The target was the putative Se/S carrier protein-like domain-containing protein from Lachnospiraceae.

Target sequence: MREKKEKLVVSFLTTTQAMAAEKYCQSNQIPGRLIPLPSEISAECGIAWCTGLEEEERICQVIQDGGIQATGIHRVYLYE

Starting nanobody (VHH), numbered sequentially: EVQLVESGGGLVQAGGSLRLSCVASGIGANVDNMAWYRQPPGNERDWVATIYGERIFYADSVKGRFTVSRDNAKNTLYLQMNSLEPEDTATYYCWDLDYEIWGQGTLVTVSS

Folding the sequences together gives this model.
């Protein structure tokens, strides 16, 4: 049985922005993956970036440096 | 229970400025992780800006014209809107990322 863990989930204005964020994270060796936007955050369909809580400062820096239109940063319990 | 109340909306001519306020009240209220959205007449709600801790993210459409700030002592989030255009006409809402609640909205009308 897998346990839920608290993860950092970044929402984006568009799918293109989410893909840009993935590329920047990979270039900066920030671990994570694209996931469907959790329904807890929004009823709308979307793609989000999921990473560990320890990556918060790095992910915020990537968003700023990349000019990425991230609409929110959320702490969500998810299966890993 | 935390509540958000926006104010400062009104009628302004193109090229003008307005400052919106969003006051958070209730036990545990803060303005640490907040967003501004807007809903133009007859359209869906659009993201404007997000403040997350000490970082602020803007939609490309408002960068350089809008500035988010806050006053933690007053539990108040601000949106300074400069160089307003008719396309900025909307009801503006604040949103709390942590409590996941909306304010009631404040109407901004920008005339030519």
């Amino acid at each position: 049985m897998r346990e839920k863990k608290e993860k950092l989930v970044v929402s984006f204005l568009t799918t293109t922005q989410a893909m840009a964020a993935e590329k920047y994270c990979q270039s900066n060796q920030i671990p994570g993956r694209l996931i469907p936007l959790p329904s807890e955050i929004s009823a709308e369909c979307g793609i989000a970036w999921c990473t560990g809580l320890e990556e918060e400062e790095r992910i915020c820096q990537v968003i700023q440096d990349g000019g990425i239109q991230a609409t929110g940063i959320h702490r969500v319990y998810l299966y890993e | 229970e935390v509540q958000l109340v926006e104010s400062g909306g009104g009628l302004v001519q193109a090229g003008g400025s307005l400052r919106l306020s969003c006051v958070a009240s209730g036990i545990g209220a803060n303005v640490d992780n907040m967003a501004w959205y807007r809903q133009p007449p007859g359209n869906e709600r659009d993201w404007v800006a997000t403040i997350y801790g000490e970082r602020i993210f803007y939609a490309d459409s408002v960068k350089g014209r809008f500035t988010v700030s806050r006053d933690n002592a007053k539990n108040t989030l601000y949106l300074q809107m400069n160089s307003l255009e008719p396309e900025d006409t909307a009801t503006y809402y604040c949103w709390d990322l942590d409590y996941e609640i909306w304010g009631q909205g404040t109407l901004v009308t920008v005339s030519s």

All structures and outcomes below were computed predictions rather than laboratory measurements.

## Round 1: Y52D

For Y52D, in the binder's CDR2, the takeaway was a steep deterioration in predicted binding. The tyrosine had hydrogen-bonded to target E56 and rested against E56, C60 and I73, bridging helix and strand. With aspartate, the complex could not be modelled reliably. Removing the ring and placing a negative charge near a glutamate were plausible causes.

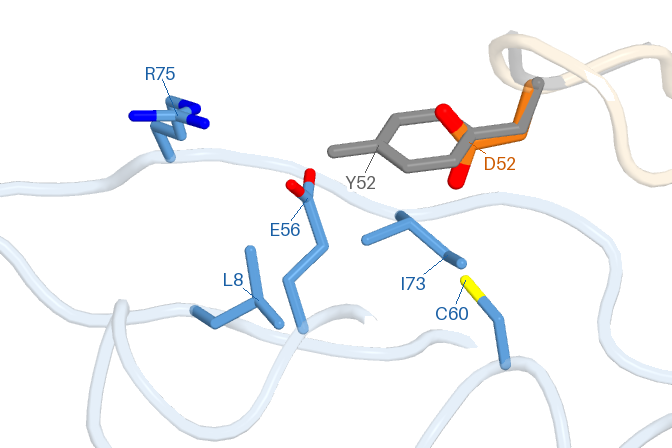
Y52D overlaid on the earlier pose near E56, C60 and I73, with the old side chain gray, the new one orange and target residues blue. Each close-up shows one of several predicted models, with close polar atoms joined by dashes; a bond that most other predictions lack is treated as absent in the text.

## Round 2: L97F

When L97F was made in CDR3, predicted binding went up, and the variant became the incumbent. Phenylalanine covered the same target strand residues as leucine, G72 and H74, perhaps more fully with its broad ring. Binder N33, in CDR1, also gained a hydrogen bond to the backbone of target I73.

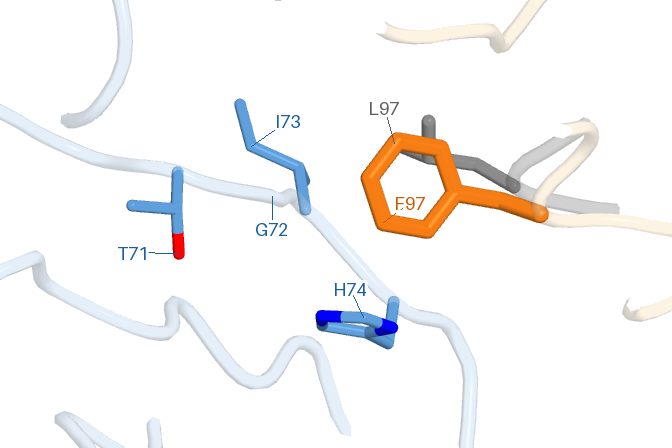
L97F beside target G72, I73 and H74.

## Round 3: E54G+R55Y+F97L

Within the binder, E54G+R55Y+F97L greatly increased predicted affinity, and all three replacements were carried forward. In CDR2, R55 had formed a salt bridge with target E57, hydrogen bonds to Q61 and Q64, and contact with C60. Tyrosine hydrogen-bonded to E57 and lay along the helix over E57, C60, Q61 and Q64.

Binder E54 had lacked a steady partner, and glycine only grazed target Q64. The restored leucine at 97 kept target G72 but not H74. Elsewhere, binder F57 reached target A70, and framework K63 bonded to the backbone of target G67. This round alone could not apportion the credit.

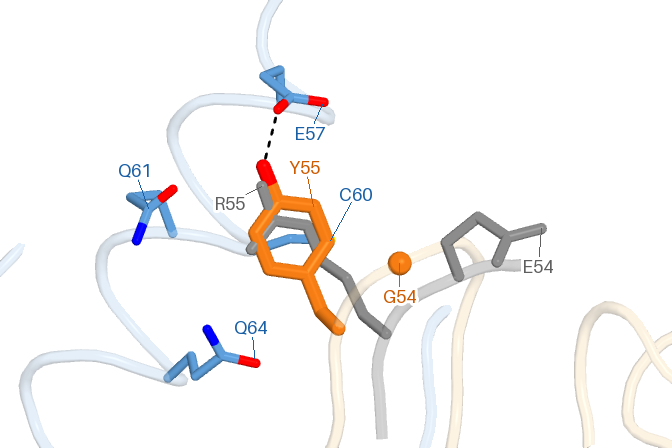
R55Y and E54G near target E57, C60, Q61 and Q64.

## Round 4: Y55H+F57M+Y58L

Placed in the incumbent's CDR2, Y55H+F57M+Y58L shifted predicted binding very unfavorably. Histidine hydrogen-bonded to target E57 and Q64 but covered less of the helix. F57 had nestled among target C60, I63, Q64, A70 and I73, whereas methionine retained only I63 and A70. Position 58 remained marginal, near target Q69.

The hydrogen bonds from binder I56 to target Q64 and binder K63 to target G67 also disappeared. Thinner packing probably loosened the region.

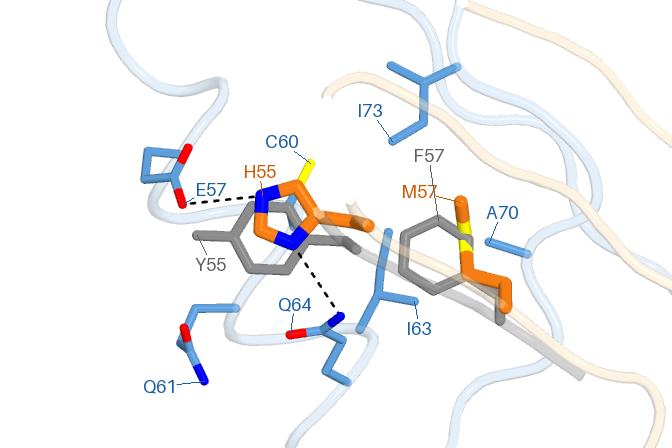
Y55H and F57M beside target E57, C60, I63, Q64 and A70.

## Round 5: F57V+Y58D

The result for F57V+Y58D was a large decline in predicted binding. No dependable arrangement of the two chains emerged. Valine was probably too short to fill phenylalanine's largely nonpolar site between the target's helix and strand. Binder Y58 had only skimmed target Q69, but a cost from aspartate could not be excluded.

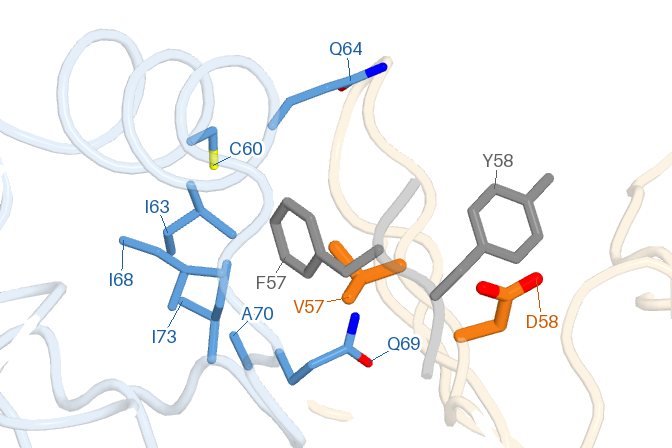
F57V and Y58D near target I63, Q69, A70 and I73.

## Round 6: Y52I+I56H+F57K

With Y52I+I56H+F57K in CDR2, predicted binding went down sharply. The binder's placement became uncertain, leaving no new contacts to interpret. Isoleucine could not reproduce tyrosine's hydrogen bond to target E56, and lysine brought charge to the site lined by target I63, A70 and I73. Binder I56 had bonded to target Q64 through its backbone, so its replacement was a less obvious liability.

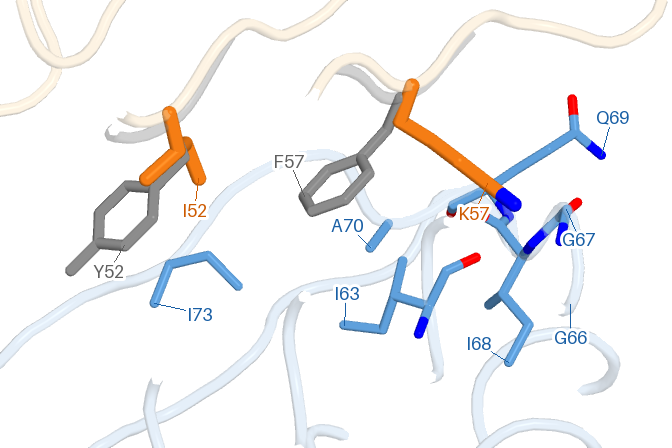
F57K and Y52I superimposed on the earlier pose near target I63, A70 and I73.

## Round 7: Y55R

The Y55R change greatly decreased the binder's predicted affinity. Arginine recovered its salt bridge with target E57 and hydrogen bonds to Q61 and Q64, and framework W47 gained a bond to the backbone of target T71. However, binder I56 lost its bond to target Q64, binder F57 left target A70, and binder K63 released target G67.

This reversal isolated tyrosine as an important contributor to the incumbent. Its flat ring may have seated the loop better against the helix, outweighing arginine's complementary charge.

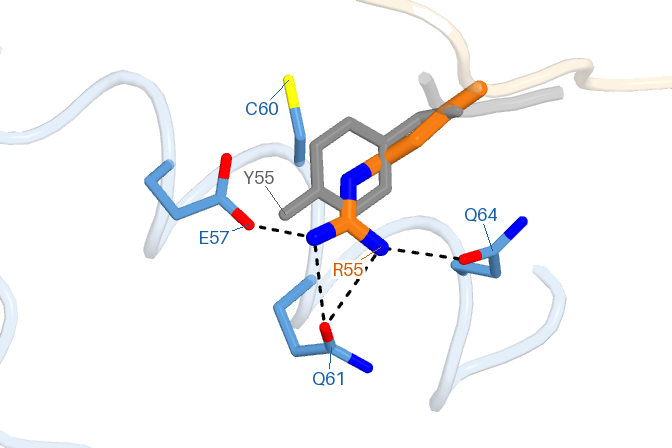
Y55R beside target E57, C60, Q61 and Q64.

## Round 8: T50D+Y52P+Y58R

Introduced into CDR2, T50D+Y52P+Y58R moved predicted binding strongly downward. The modelled complex was too uncertain to read. Binder T50 had lain against target T71 and hydrogen-bonded to its backbone, where a carboxylate might fit poorly. Proline removed the aromatic ring at 52 and would constrain the loop, while arginine replaced a peripheral tyrosine. Their individual costs were unresolved.

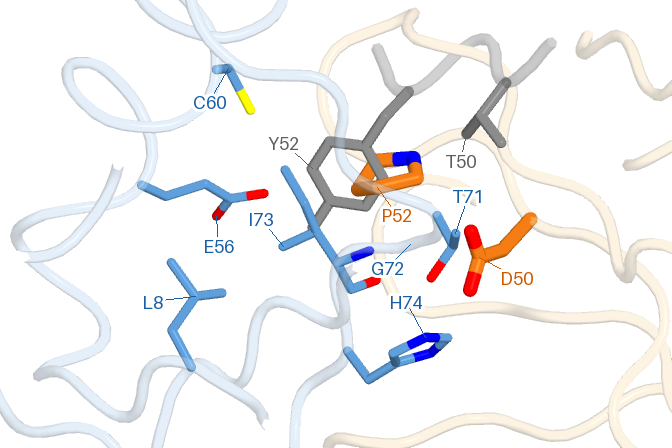
Y52P and T50D near target E56, C60, T71 and I73.

## Round 9: Y52R+Y55V+F57W

For Y52R+Y55V+F57W, the finding was a severe deterioration in predicted binding. These CDR2 replacements altered all the aromatic residues facing the target helix, and no trustworthy binding mode remained. Arginine could in principle have paired with target E56, but valine could not bond to target E57 as tyrosine had, and tryptophan may have crowded phenylalanine's site.

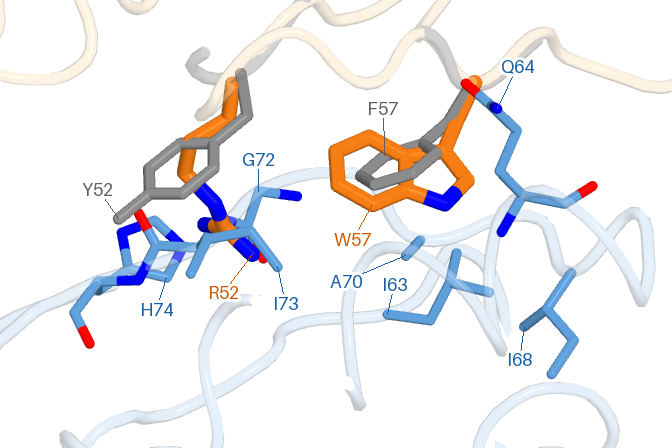
F57W and Y52R laid over the earlier pose near target I63, Q64, A70 and I73.

## Round 10: Y52S+F57Y

When Y52S+F57Y was made, predicted binding fell a long way. The binder again lacked a well-defined position. Serine kept a hydroxyl but probably could not reach target E56 or cover C60 and I73. Tyrosine at 57 preserved the ring while adding a polar group to mostly nonpolar surroundings, although the accompanying replacement obscured its effect.

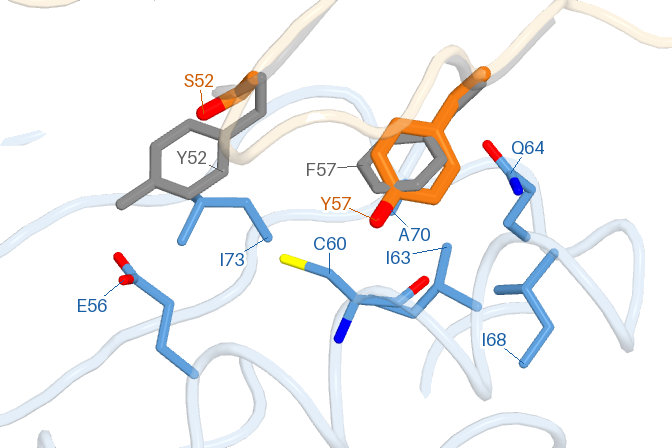
F57Y and Y52S overlaid on the earlier pose near target E56, C60, I63 and I73.

## Round 11: G54Y

Within CDR2, G54Y did not appreciably alter predicted affinity, and the incumbent was retained. Tyrosine, like glycine, only brushed target Q64. The position apparently lay at the edge of the interface, where a large ring had little to engage.

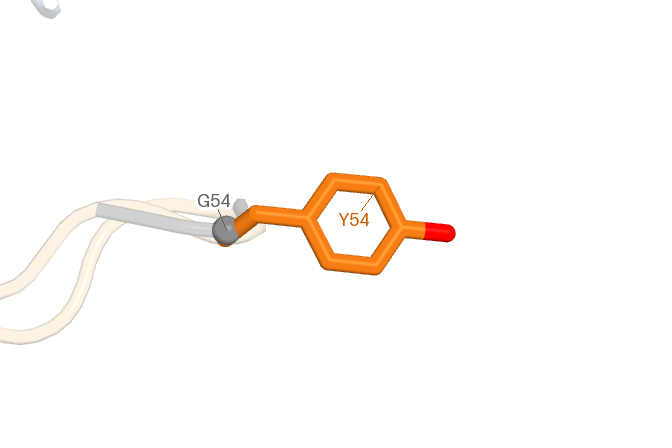
G54Y, with no target residue close enough to be drawn.

## Round 12: Y52N+E100H

Placed in the incumbent, Y52N+E100H shifted predicted binding far in the unfavorable direction. Asparagine touched target I73 and bonded to its backbone but gave up E56 and C60. Binder Y55 also lost its bond to target E57 and its packing against Q61 and Q64.

In CDR3, histidine turned a marginal approach to target E40 into close contact and a bond to its backbone, while binder L97 reached target H74. These gains apparently could not offset the weakened hold on the helix.

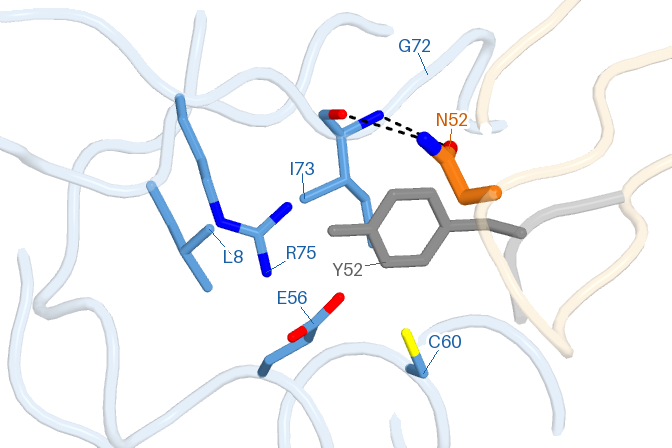
Y52N near target E56, C60 and I73.

## Round 13: T50I

The takeaway for T50I was a large drop in predicted binding. No credible complex was obtained. Isoleucine replaced threonine's hydroxyl with a bulkier hydrocarbon group, which could not hydrogen-bond to the backbone of target T71. A poor fit against the strand was possible, but the contacts did not establish the cause.

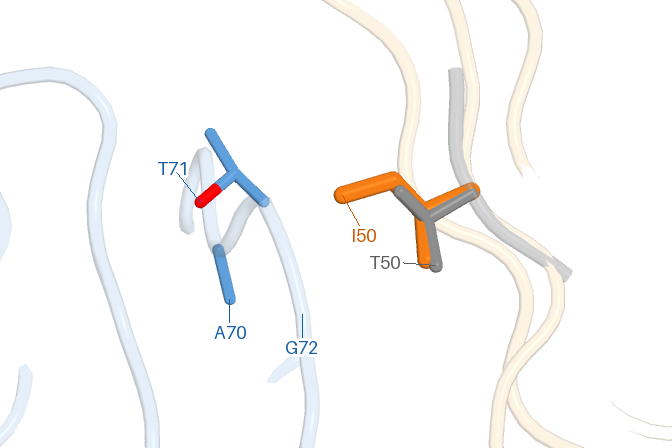
T50I superimposed on the earlier pose beside target A70, T71 and G72.

## Round 14: Y52H+I56V

With Y52H+I56V in the binder, predicted binding rose, and this variant became the incumbent. Histidine preserved tyrosine's hydrogen bond to target E56 and its packing against E56, C60 and I73. Valine kept the backbone bond to target Q64.

Unlike the earlier replacements at 52, histidine combined an aromatic ring with a hydrogen-bond donor, which probably accounted for its acceptance. The unchanged contacts did not explain the improvement, and neither replacement was tested alone.

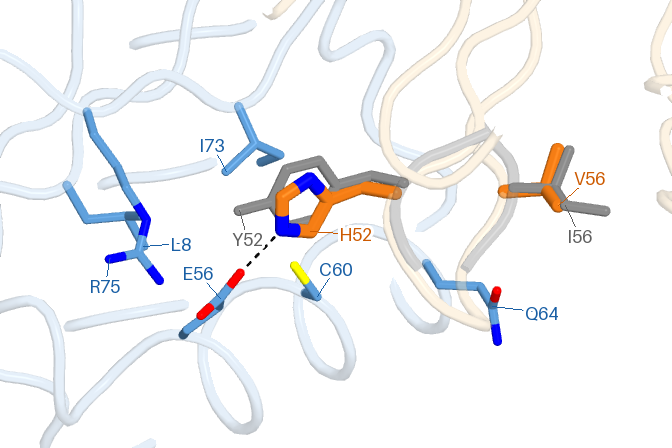
Y52H and I56V near target E56, C60, Q64 and I73.

## Round 15: T50S+F57N+L97Y

The T50S+F57N+L97Y change markedly decreased predicted affinity. The chains could not be positioned together with confidence. Serine retained a hydroxyl at 50 but lacked threonine's methyl group, and tyrosine added bulk where leucine had met target G72. Small, polar asparagine seemed particularly unsuited to the site around target I63 and I73, though its effect was not isolated.

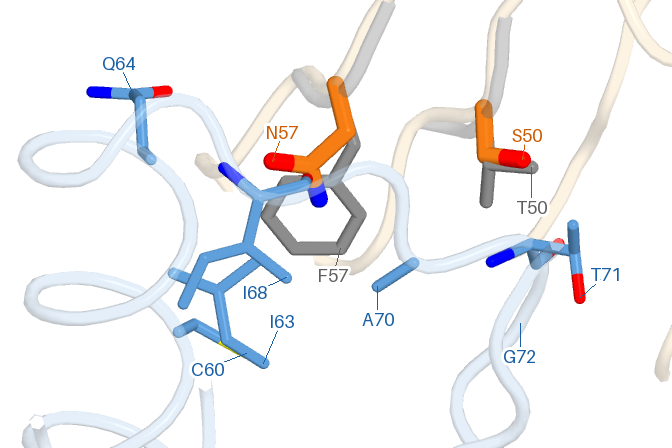
F57N and T50S laid over the earlier pose near target I63, A70 and T71.

## Round 16: F57M+Y58R

Introduced into the incumbent, F57M+Y58R shifted predicted binding unfavorably. Methionine held target I63, A70 and I73 but lost the helix residues C60 and Q64. Arginine, like tyrosine, scarcely met target Q69. As in round 4, a flexible nonpolar chain appeared to be only a partial substitute for the phenyl ring.

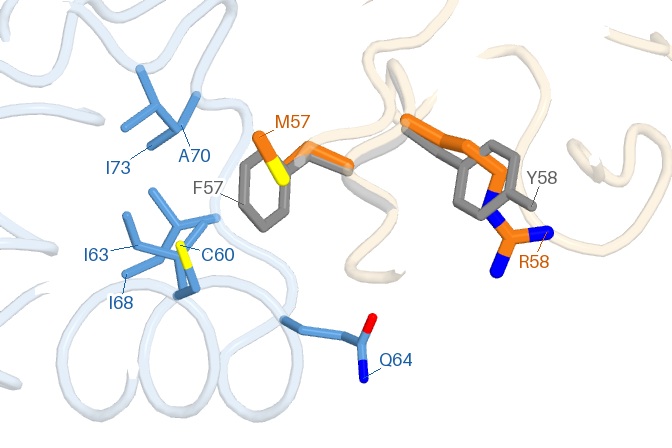
F57M and Y58R near target C60, I63, Q64, A70 and I73.

## Round 17: V56T+F57S

For V56T+F57S, the outcome was a steep loss of predicted binding. The model offered no reliable placement. Threonine resembled valine in shape and could in principle have kept the backbone bond to target Q64. Serine was the likelier liability, since it would leave phenylalanine's site largely empty.

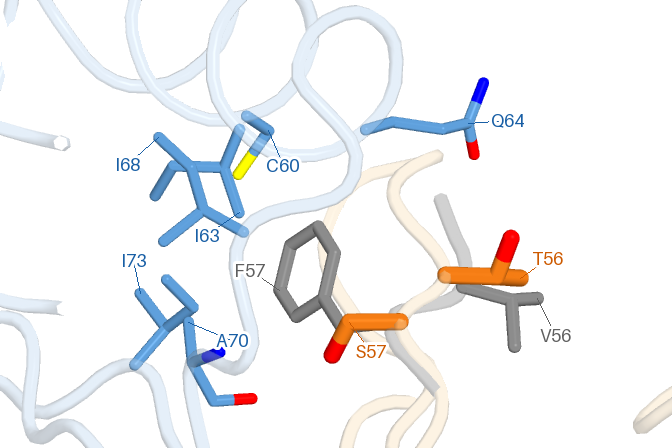
F57S and V56T overlaid on the earlier pose near target I63, Q64, A70 and I73.

## Round 18: T50L+V56F

When T50L+V56F was made, predicted binding stayed about level, and the incumbent was kept. Leucine lost threonine's hydrogen bond but spread across target T71, G72 and I73. Phenylalanine maintained the backbone bond to target Q64. Binder H52 lost its packing against target E56 and C60.

Broader contact with the strand may have offset the losses. The bond at 50 was therefore dispensable in this setting, and isoleucine's earlier result may have reflected its shape or the different surrounding residues.

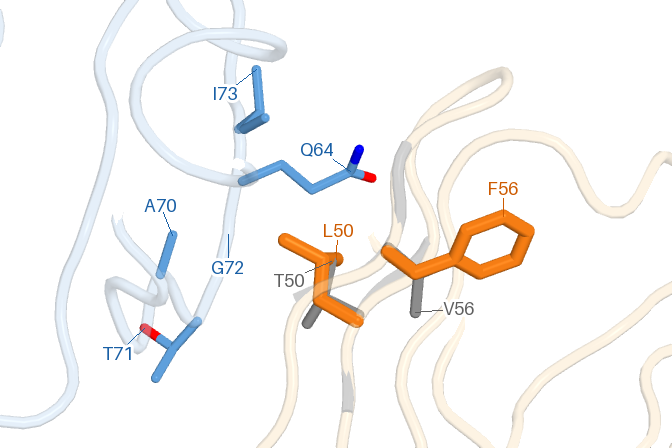
T50L and V56F beside target Q64, T71, G72 and I73.

## Final design and target preferences

The best design came from round 14 and carried Y52H+E54G+R55Y+I56V relative to the start. Its predicted binding was far better, and its interface was modelled with confidence.

Final sequence: EVQLVESGGGLVQAGGSLRLSCVASGIGANVDNMAWYRQPPGNERDWVATIHGGYVFYADSVKGRFTVSRDNAKNTLYLQMNSLEPEDTATYYCWDLDYEIWGQGTLVTVSS

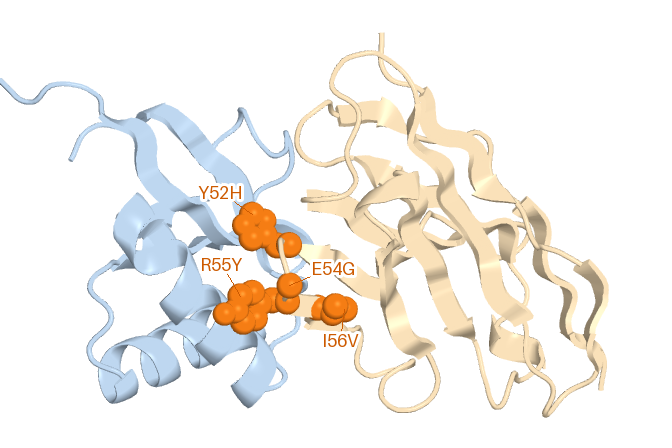
The final complex, with the target pale blue, the binder pale orange and side chains differing from the start as orange spheres.

The predictions favored aromatic CDR2 side chains against the target's helix and neighboring strand. Binder position 52 suited histidine or tyrosine, rings able to bond to target E56 while covering C60 and I73. Position 55 favored tyrosine along target E57, C60, Q61 and Q64. Position 57 favored phenylalanine among target C60, I63, Q64, A70 and I73. Every variant that replaced it fared worse, although each carried other replacements.

At the target strand, binder position 50 suited threonine, with leucine tolerated alongside V56F. Position 97 accepted leucine or phenylalanine against target G72, with phenylalanine ahead in the only direct comparison. Position 56 bonded through its backbone and accommodated several nonpolar side chains, while 54 took glycine or tyrosine. Supporting contacts came from unchanged binder residues: N33 with target I73, W47 with L13 and Q69 to T71, D60 with Q69, and K63 with G67.

The predictions argued against nonaromatic residues at binder position 52, small or charged residues at 57, isoleucine at 50, and trading the tyrosine at 55 for arginine and its salt bridge.